Side-chain swaps in a minibinder against an SCP2 domain

The target, an SCP2 sterol-binding domain-containing protein from a Myxococcales bacterium: MPDASTSFTRDIPERIAKNPARASLIGATFVFRITGEGGGTWTVALKDNAGVVPGEAEDADCTLTMTHDAWREISDHPGRAMHHFTSGVVQVTGNAMLAIKLPAIIG

The starting binder, 75 residues long: SRLKMIAEFPEEVRENVLDFMDFLEKEIKRYKKAGKDPAYVKRLEKIYKQAKKYLKENDEEFKRKMKEEKEALAQ

Modelled complex:
């Protein structure tokens, strides 16, 4: 499974580009804070001019924080995301229910 | 088509919410049967209420988007 940098600079932008109309239907901006070695912070805009940029947008609707290891585990085993959310392994602030829309667009 | 996409996306979101609610129901039942961690059970029950509310809001959002798209096509 690729690291967070590859995910946010290549894989997620490609998935968004394949389906920009669905990004507009979400109408929200997400910040991902991936902590630990190989991590980083990225803003994923899922709106009319959808895309991914490095850094943290001040007006994000939803912020997700997790370790790089947790990112990789969720990417390898998407069915575990619900446990990670309820257990606090993935910390979500802002409008947390918006994260439910993410699998429909970015997988 | 755009109209087809607008119709299908809320149903996909609805399916995700229903899957999450099913997960929460099973987890709550499992922990209650085991007699474990009542604070965690309360957290799960709160999340379940939030998910149920979101399901209703998603259905309303879908209805609005369909109306808007049909009006745009009529122009």
């Amino acid at each position: 499974m690729p690291d967070a940098s590859t995910s946010f600079t290549r894989d997620i932008p490609e998935r968004i580009a394949k389906n920009p109309a669905r990004a507009s239907l979400i109408g929200a901006t997400f910040v991902f804070r991936i902590t630990g070695e190989g991590g980083g912070t990225w803003t994923v805009a899922l709106k009319d001019n959808a895309g991914v940029v490095p850094g943290e947008a001040e007006d994000a609707d939803c912020t997700l924080t997790m370790t790089h290891d947790a990112w990789r585990e969720i990417s390898d085993h998407p069915g575990r995301a619900m446990h990670h959310f309820t257990s606090g392994v993935v910390q979500v602030t802002g409008n947390a229910m918006l994260a439910i829309k993410l699998p429909a667009i970015i997988g | 088509s755009r109209l087809k996409m607008i119709a299908e996306f809320p149903e996909e979101v609805r399916e995700n919410v229903l899957d999450f609610m099913d997960f929460l129901e099973k987890e709550i039942k499992r922990y209650k049967k085991a007699g474990k961690d009542p604070a965690y059970v309360k957290r799960l029950e709160k999340i379940y209420k939030q998910a149920k509310k979101y399901l209703k809001e998603n259905d309303e959002e879908f209805k609005r988007k369909m109306k808007e798209e049909k009006e745009a096509l009529a122009q």

The site is largely helical. From the binder's first helix, Phe9 lies against target Leu25, Ile26 and Ala104, while Phe20 and Phe23 cover the patch around target Met82. The second helix reaches target Thr86 and Met97. All structures and effects described here are computed predictions, evaluated at the interface rather than measured. Each round makes swaps in the working design, the best binder so far.

Round 1 pairs Phe9Pro with Glu12Ser, and the predicted effect is negative. No reliable pose emerges. Proline removes the ring from target Leu25, Ile26 and Ala104 and may distort the helix, while serine cannot keep the salt bridge to target Arg22.

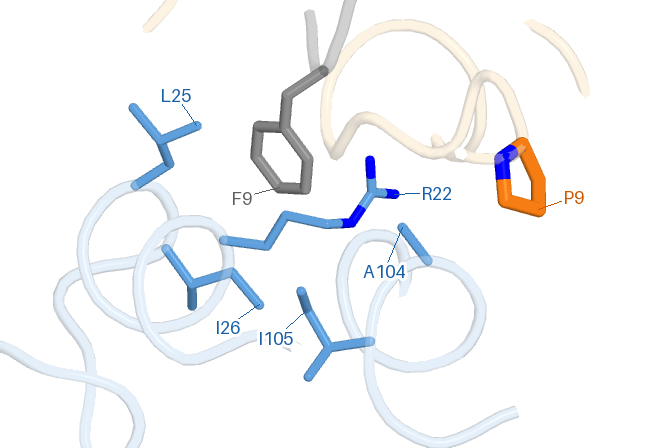
Phe9Pro overlaid on the earlier pose near target Leu25, Ile26 and Ala104, with the old side chain gray, the new one orange and target residues blue. Dashes in these pictures mark polar contacts in a single prediction; the text goes by what most predictions agree on, which may be fewer bonds.

Asn16Phe and Phe20Ile, in round 2, score below the working design, again with an uncertain pose. Phenylalanine cannot replace Asn16's hydrogen bond to the backbone of target Ile100, and isoleucine probably covers target Met82, Phe85 and Thr86 less fully than a ring.

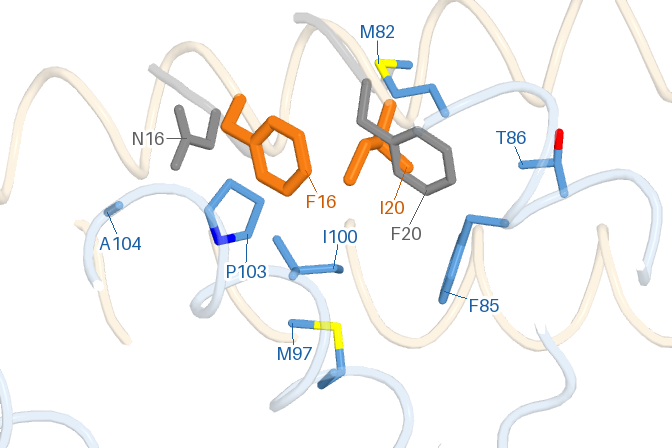
Asn16Phe and Phe20Ile beside target Met82, Phe85, Thr86 and Ile100.

In round 3, Val17Phe with Lys65Ile is predicted to strengthen binding. Valine touched target Ile100, and the larger ring extends to Met97 as well. Ile65 rests on target Leu25, which lysine only grazed, and binder Asn58 gains a hydrogen bond to target Lys101. Added nonpolar contact plausibly helps, and both swaps are kept.

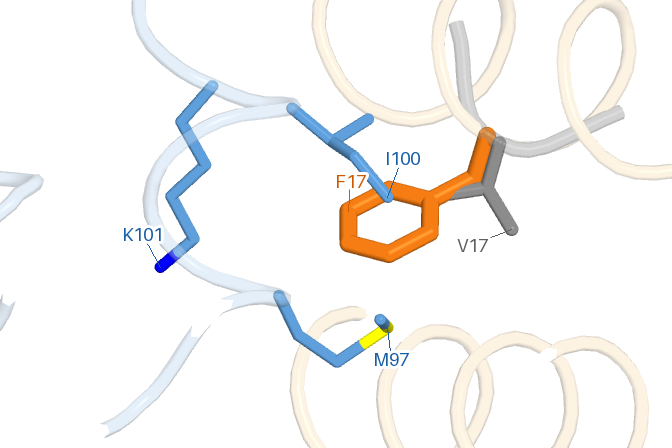
Val17Phe beside target Met97, Ile100 and Lys101.

Round 4 brings Met5Phe and Arg43Met, which score far below the working design. The model cannot place this binder with confidence. A rigid ring may fit against target Arg22 less well than flexible Met5, and methionine forfeits Arg43's hydrogen bond to the backbone of target Thr86.

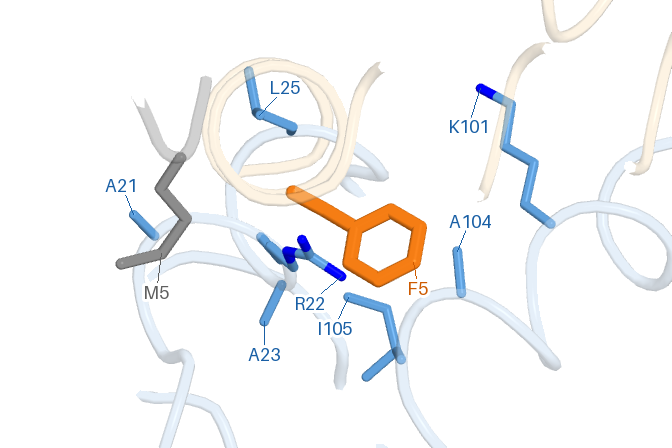
Met5Phe overlaid on the earlier pose near target Ala21, Arg22 and Leu25.

For Val13Lys and Phe62Met in round 5, the predicted effect is strongly negative, with no dependable pose. Val13 lay against target Lys101, so lysine here could set like charges together. The other swap takes an aromatic ring away from target Leu25.

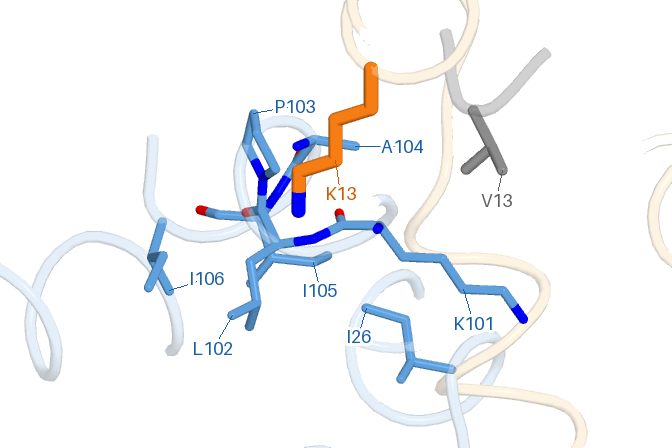
Val13Lys overlaid on the earlier pose near target Lys101 and Ala104.

Round 6, Glu12Gln with Phe23Lys, is predicted to weaken binding. The salt bridge to target Arg22 becomes a hydrogen bond. Lys23 still touches target Met82 and bonds to the backbone of Gly79, but loses the ring's contact with His83. The new bonds apparently do not repay the lost charge pairing and packing.

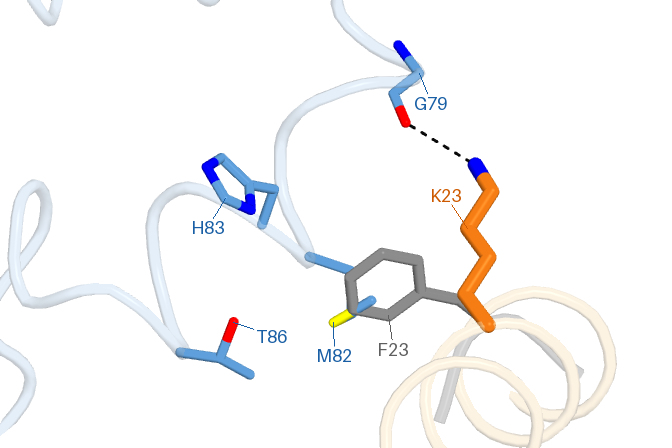
Phe23Lys beside target Gly79, Met82 and His83.

Phe23Asn and Ala51Glu follow in round 7 and score far below the working design. The pose is unresolved, but small, polar asparagine is likely a poor cover for target Met82 and His83, and glutamate puts a charge near nonpolar target Met97.

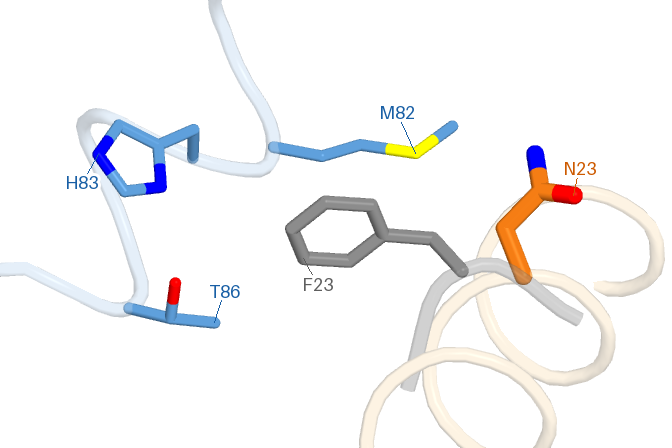
Phe23Asn overlaid on the earlier pose near target Met82, His83 and Thr86.

Round 8 combines Glu15Gln and Tyr40Phe, with a positive predicted effect. Neither residue at position 15 makes lasting contact with the target. Phe40 stays against target Thr86 without tyrosine's hydrogen bond, so that bond seems dispensable. The contacts do not explain the gain, and both swaps carry forward.

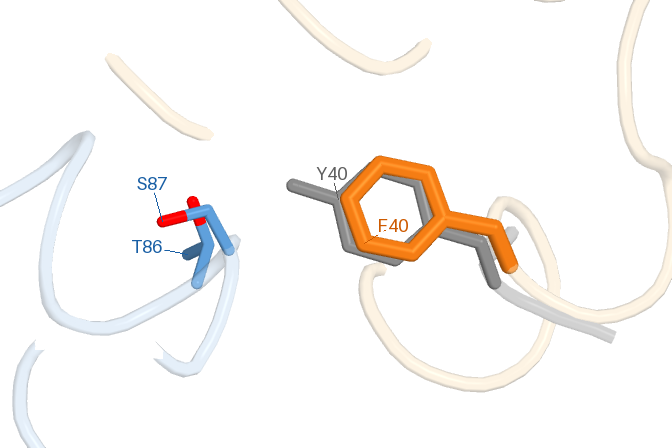
Tyr40Phe beside target Thr86 and Ser87.

In round 9, Val13Ser with Phe17Gln is predicted to weaken binding sharply. No trustworthy pose results. Both swaps turn nonpolar side chains polar, probably undoing the packing of position 13 on target Lys101 and of position 17 on target Met97 and Ile100.

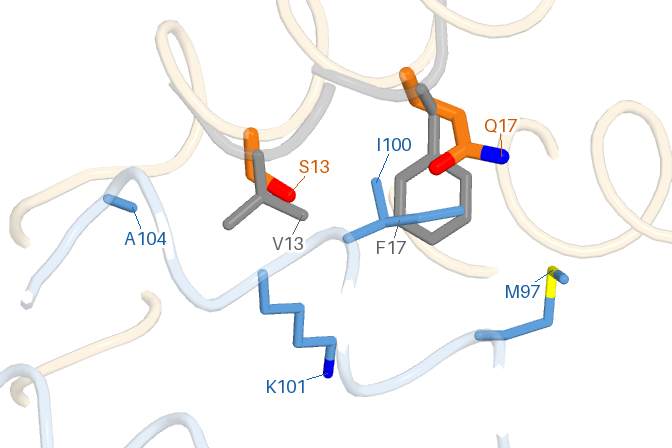
Val13Ser and Phe17Gln overlaid on the earlier pose near target Met97, Ile100 and Lys101.

The predicted effect of Glu12Asp and Phe17Arg, in round 10, is also strongly negative, and the placement is again uncertain. Aspartate shortens the acid facing target Arg22 but keeps its charge. Arginine seems the likelier problem, bringing positive charge to target Met97 and Ile100, close to Lys101.

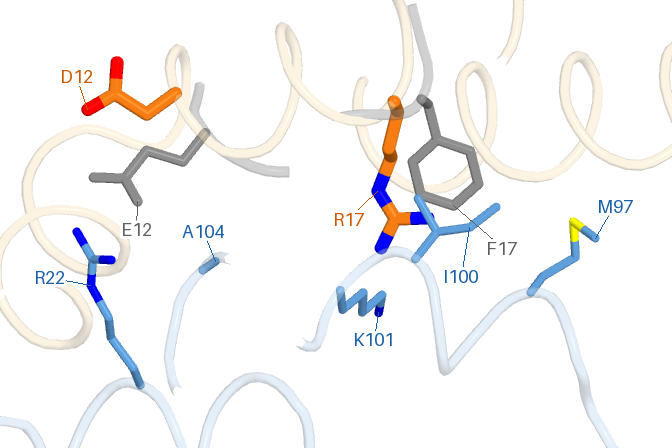
Glu12Asp and Phe17Arg overlaid on the earlier pose near target Arg22, Met97, Ile100 and Lys101.

Round 11 tests Val13Leu alone, and it scores about level with the working design. Leucine lies against target Lys101 as valine did, suggesting room for a somewhat larger aliphatic side chain. Valine stays.

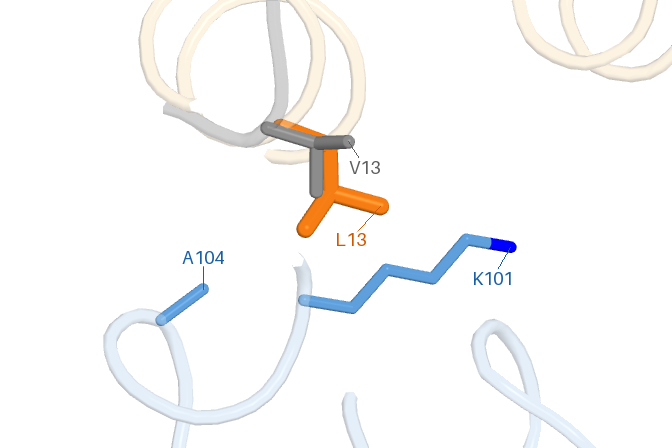
Val13Leu beside target Lys101 and Ala104.

Phe17Leu and Tyr54His, in round 12, score below the working design. Leu17 keeps target Ile100 but no longer reaches Met97, while His54 keeps target Met97 and loses Lys101. Leucine's reach resembles the original valine's, which hints that position 17 needs size as well as hydrophobicity.

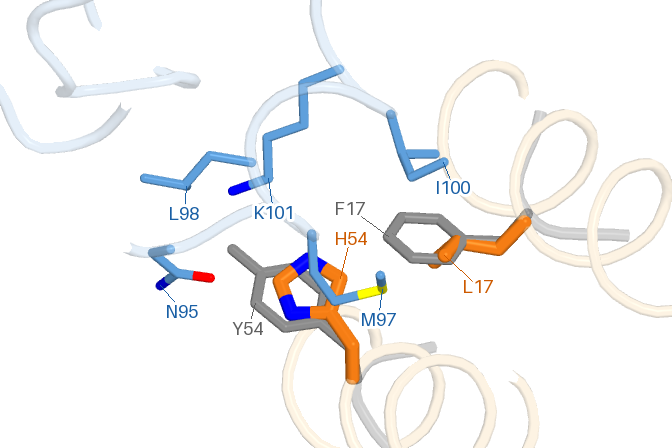
Phe17Leu and Tyr54His beside target Met97, Ile100 and Lys101.

In round 13, Pro10Phe is predicted to strengthen binding greatly. Proline made no consistent target contact, and the new ring only brushes target Leu25. Elsewhere, binder Gln50 comes to rest on target Met97. These changes hardly explain so large an effect; removing proline may let the first helix sit better. Phe10 joins the working design.

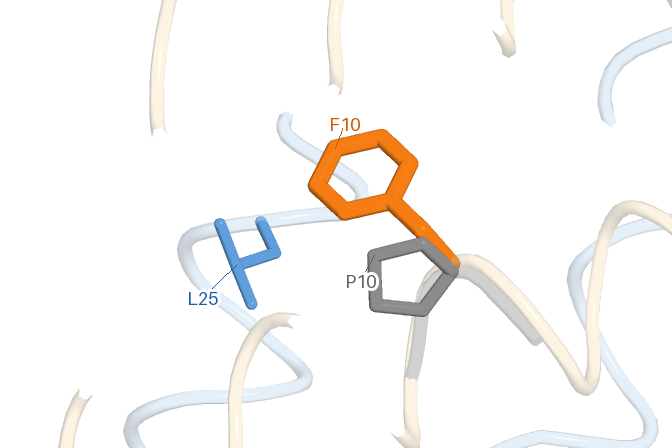
Pro10Phe beside target Leu25.

Round 14 joins Val13Ile to Phe17Gln, and the predicted effect is negative. Ile13 preserves the contact with target Lys101, whereas Gln17 only skims target Met97 and Ile100. Losing the ring's packing is the more plausible cause.

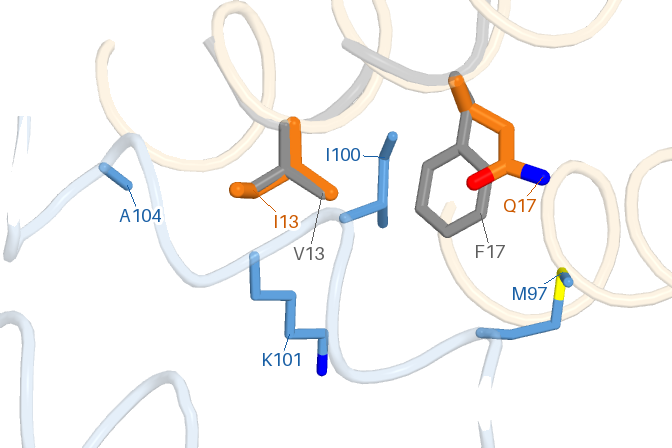
Val13Ile and Phe17Gln beside target Met97, Ile100 and Lys101.

Glu12Asp and Tyr54Ala, in round 15, score above the working design. Asp12 maintains the salt bridge to target Arg22. Ala54 gives up tyrosine's hydrogen bond and packing with target Asn95 but still touches Met97. Binder Met5, Phe9 and Phe17 gain contact with target Arg22, Ile105 and Lys101 respectively, so the smaller side chains may allow closer seating. Both are kept, and aspartate's success here points further to Arg17 as the trouble in round 10.

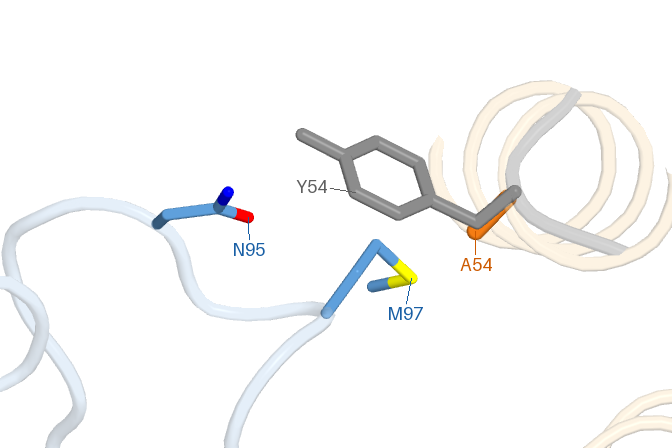
Tyr54Ala beside target Asn95 and Met97.

Round 16 pairs Val13Gln with Phe23Lys and is predicted to weaken binding substantially. Gln13 still lies against target Lys101. Lys23 again touches target Met82 and bonds to the Gly79 backbone, but abandons His83 and Thr86. Binder Phe9 and Phe17 also lose contact with target Ile105 and Met97 respectively, suggesting a wider loosening.

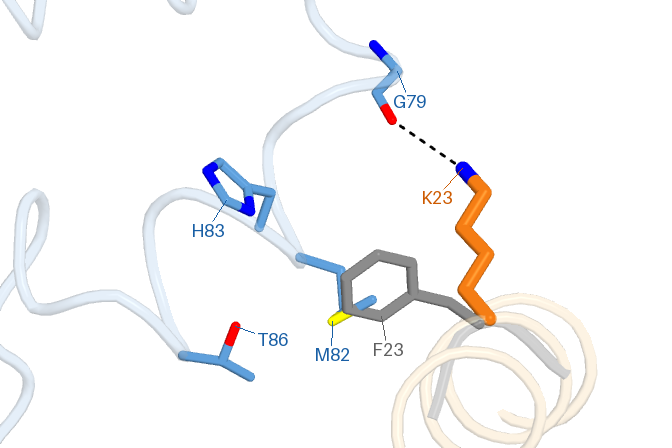
Phe23Lys beside target Gly79, Met82, His83 and Thr86.

With Ile65Lys in round 17, the predicted effect is neutral, and isoleucine stays. By now Ile65 has no lasting target contact, and lysine merely grazes target Leu25. This suggests that Phe17 drove the gain in round 3, although the design has changed since.

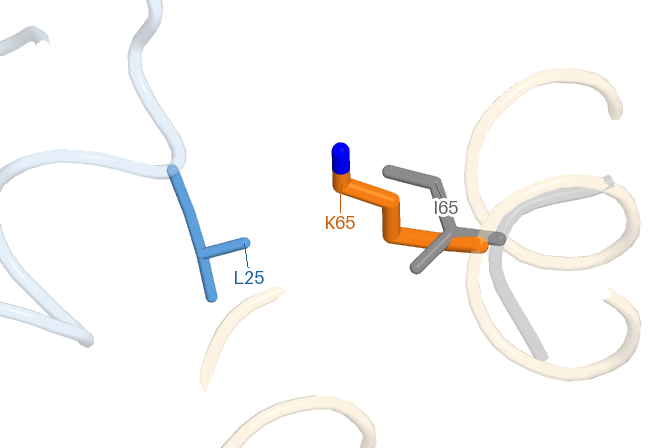
Ile65Lys beside target Leu25.

The best design overall comes from round 15 and carries Pro10Phe, Glu12Asp, Glu15Gln, Val17Phe, Tyr40Phe, Tyr54Ala and Lys65Ile. It scores far above the start, with a confidently predicted interface.

Its sequence: SRLKMIAEFFEDVRQNFLDFMDFLEKEIKRYKKAGKDPAFVKRLEKIYKQAKKALKENDEEFKRIMKEEKEALAQ

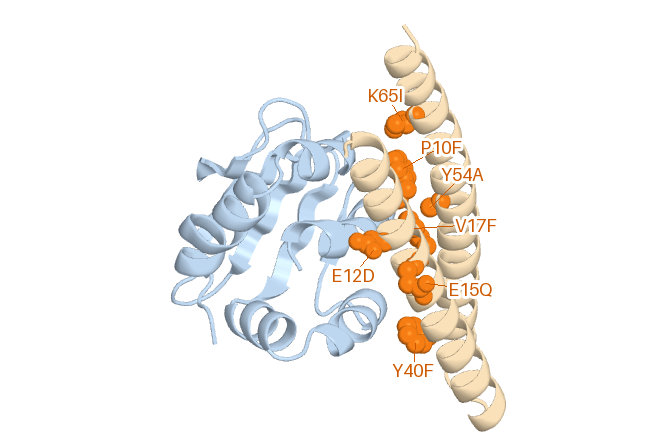
The whole final complex, with the target pale blue, the binder pale orange and side chains that differ from the start as orange spheres.

Against this target, the predictions favor a row of aromatic side chains on the binder's first helix: Phe9 on target Leu25, Ile26, Ala104 and Ile105; Phe17 on Met97, Ile100 and Lys101; Phe20 on Met82, Phe85 and Ile100; and Phe23 on Met82, His83 and Thr86. Around these, they favor Met5 and an acid at position 12 facing target Arg22, a modest aliphatic residue at 13 against target Lys101, and Asn16 bonding to the backbone of target Ile100. On the second helix, Phe40 and Leu44 cover target Thr86, and alanine suffices at 54 beside target Met97.

Most of these preferences are inferred from paired swaps, and the clearest single gain is phenylalanine in place of proline at position 10. The predictions disfavor that proline, smaller or polar replacements for the central rings, and polar or positively charged residues at position 13.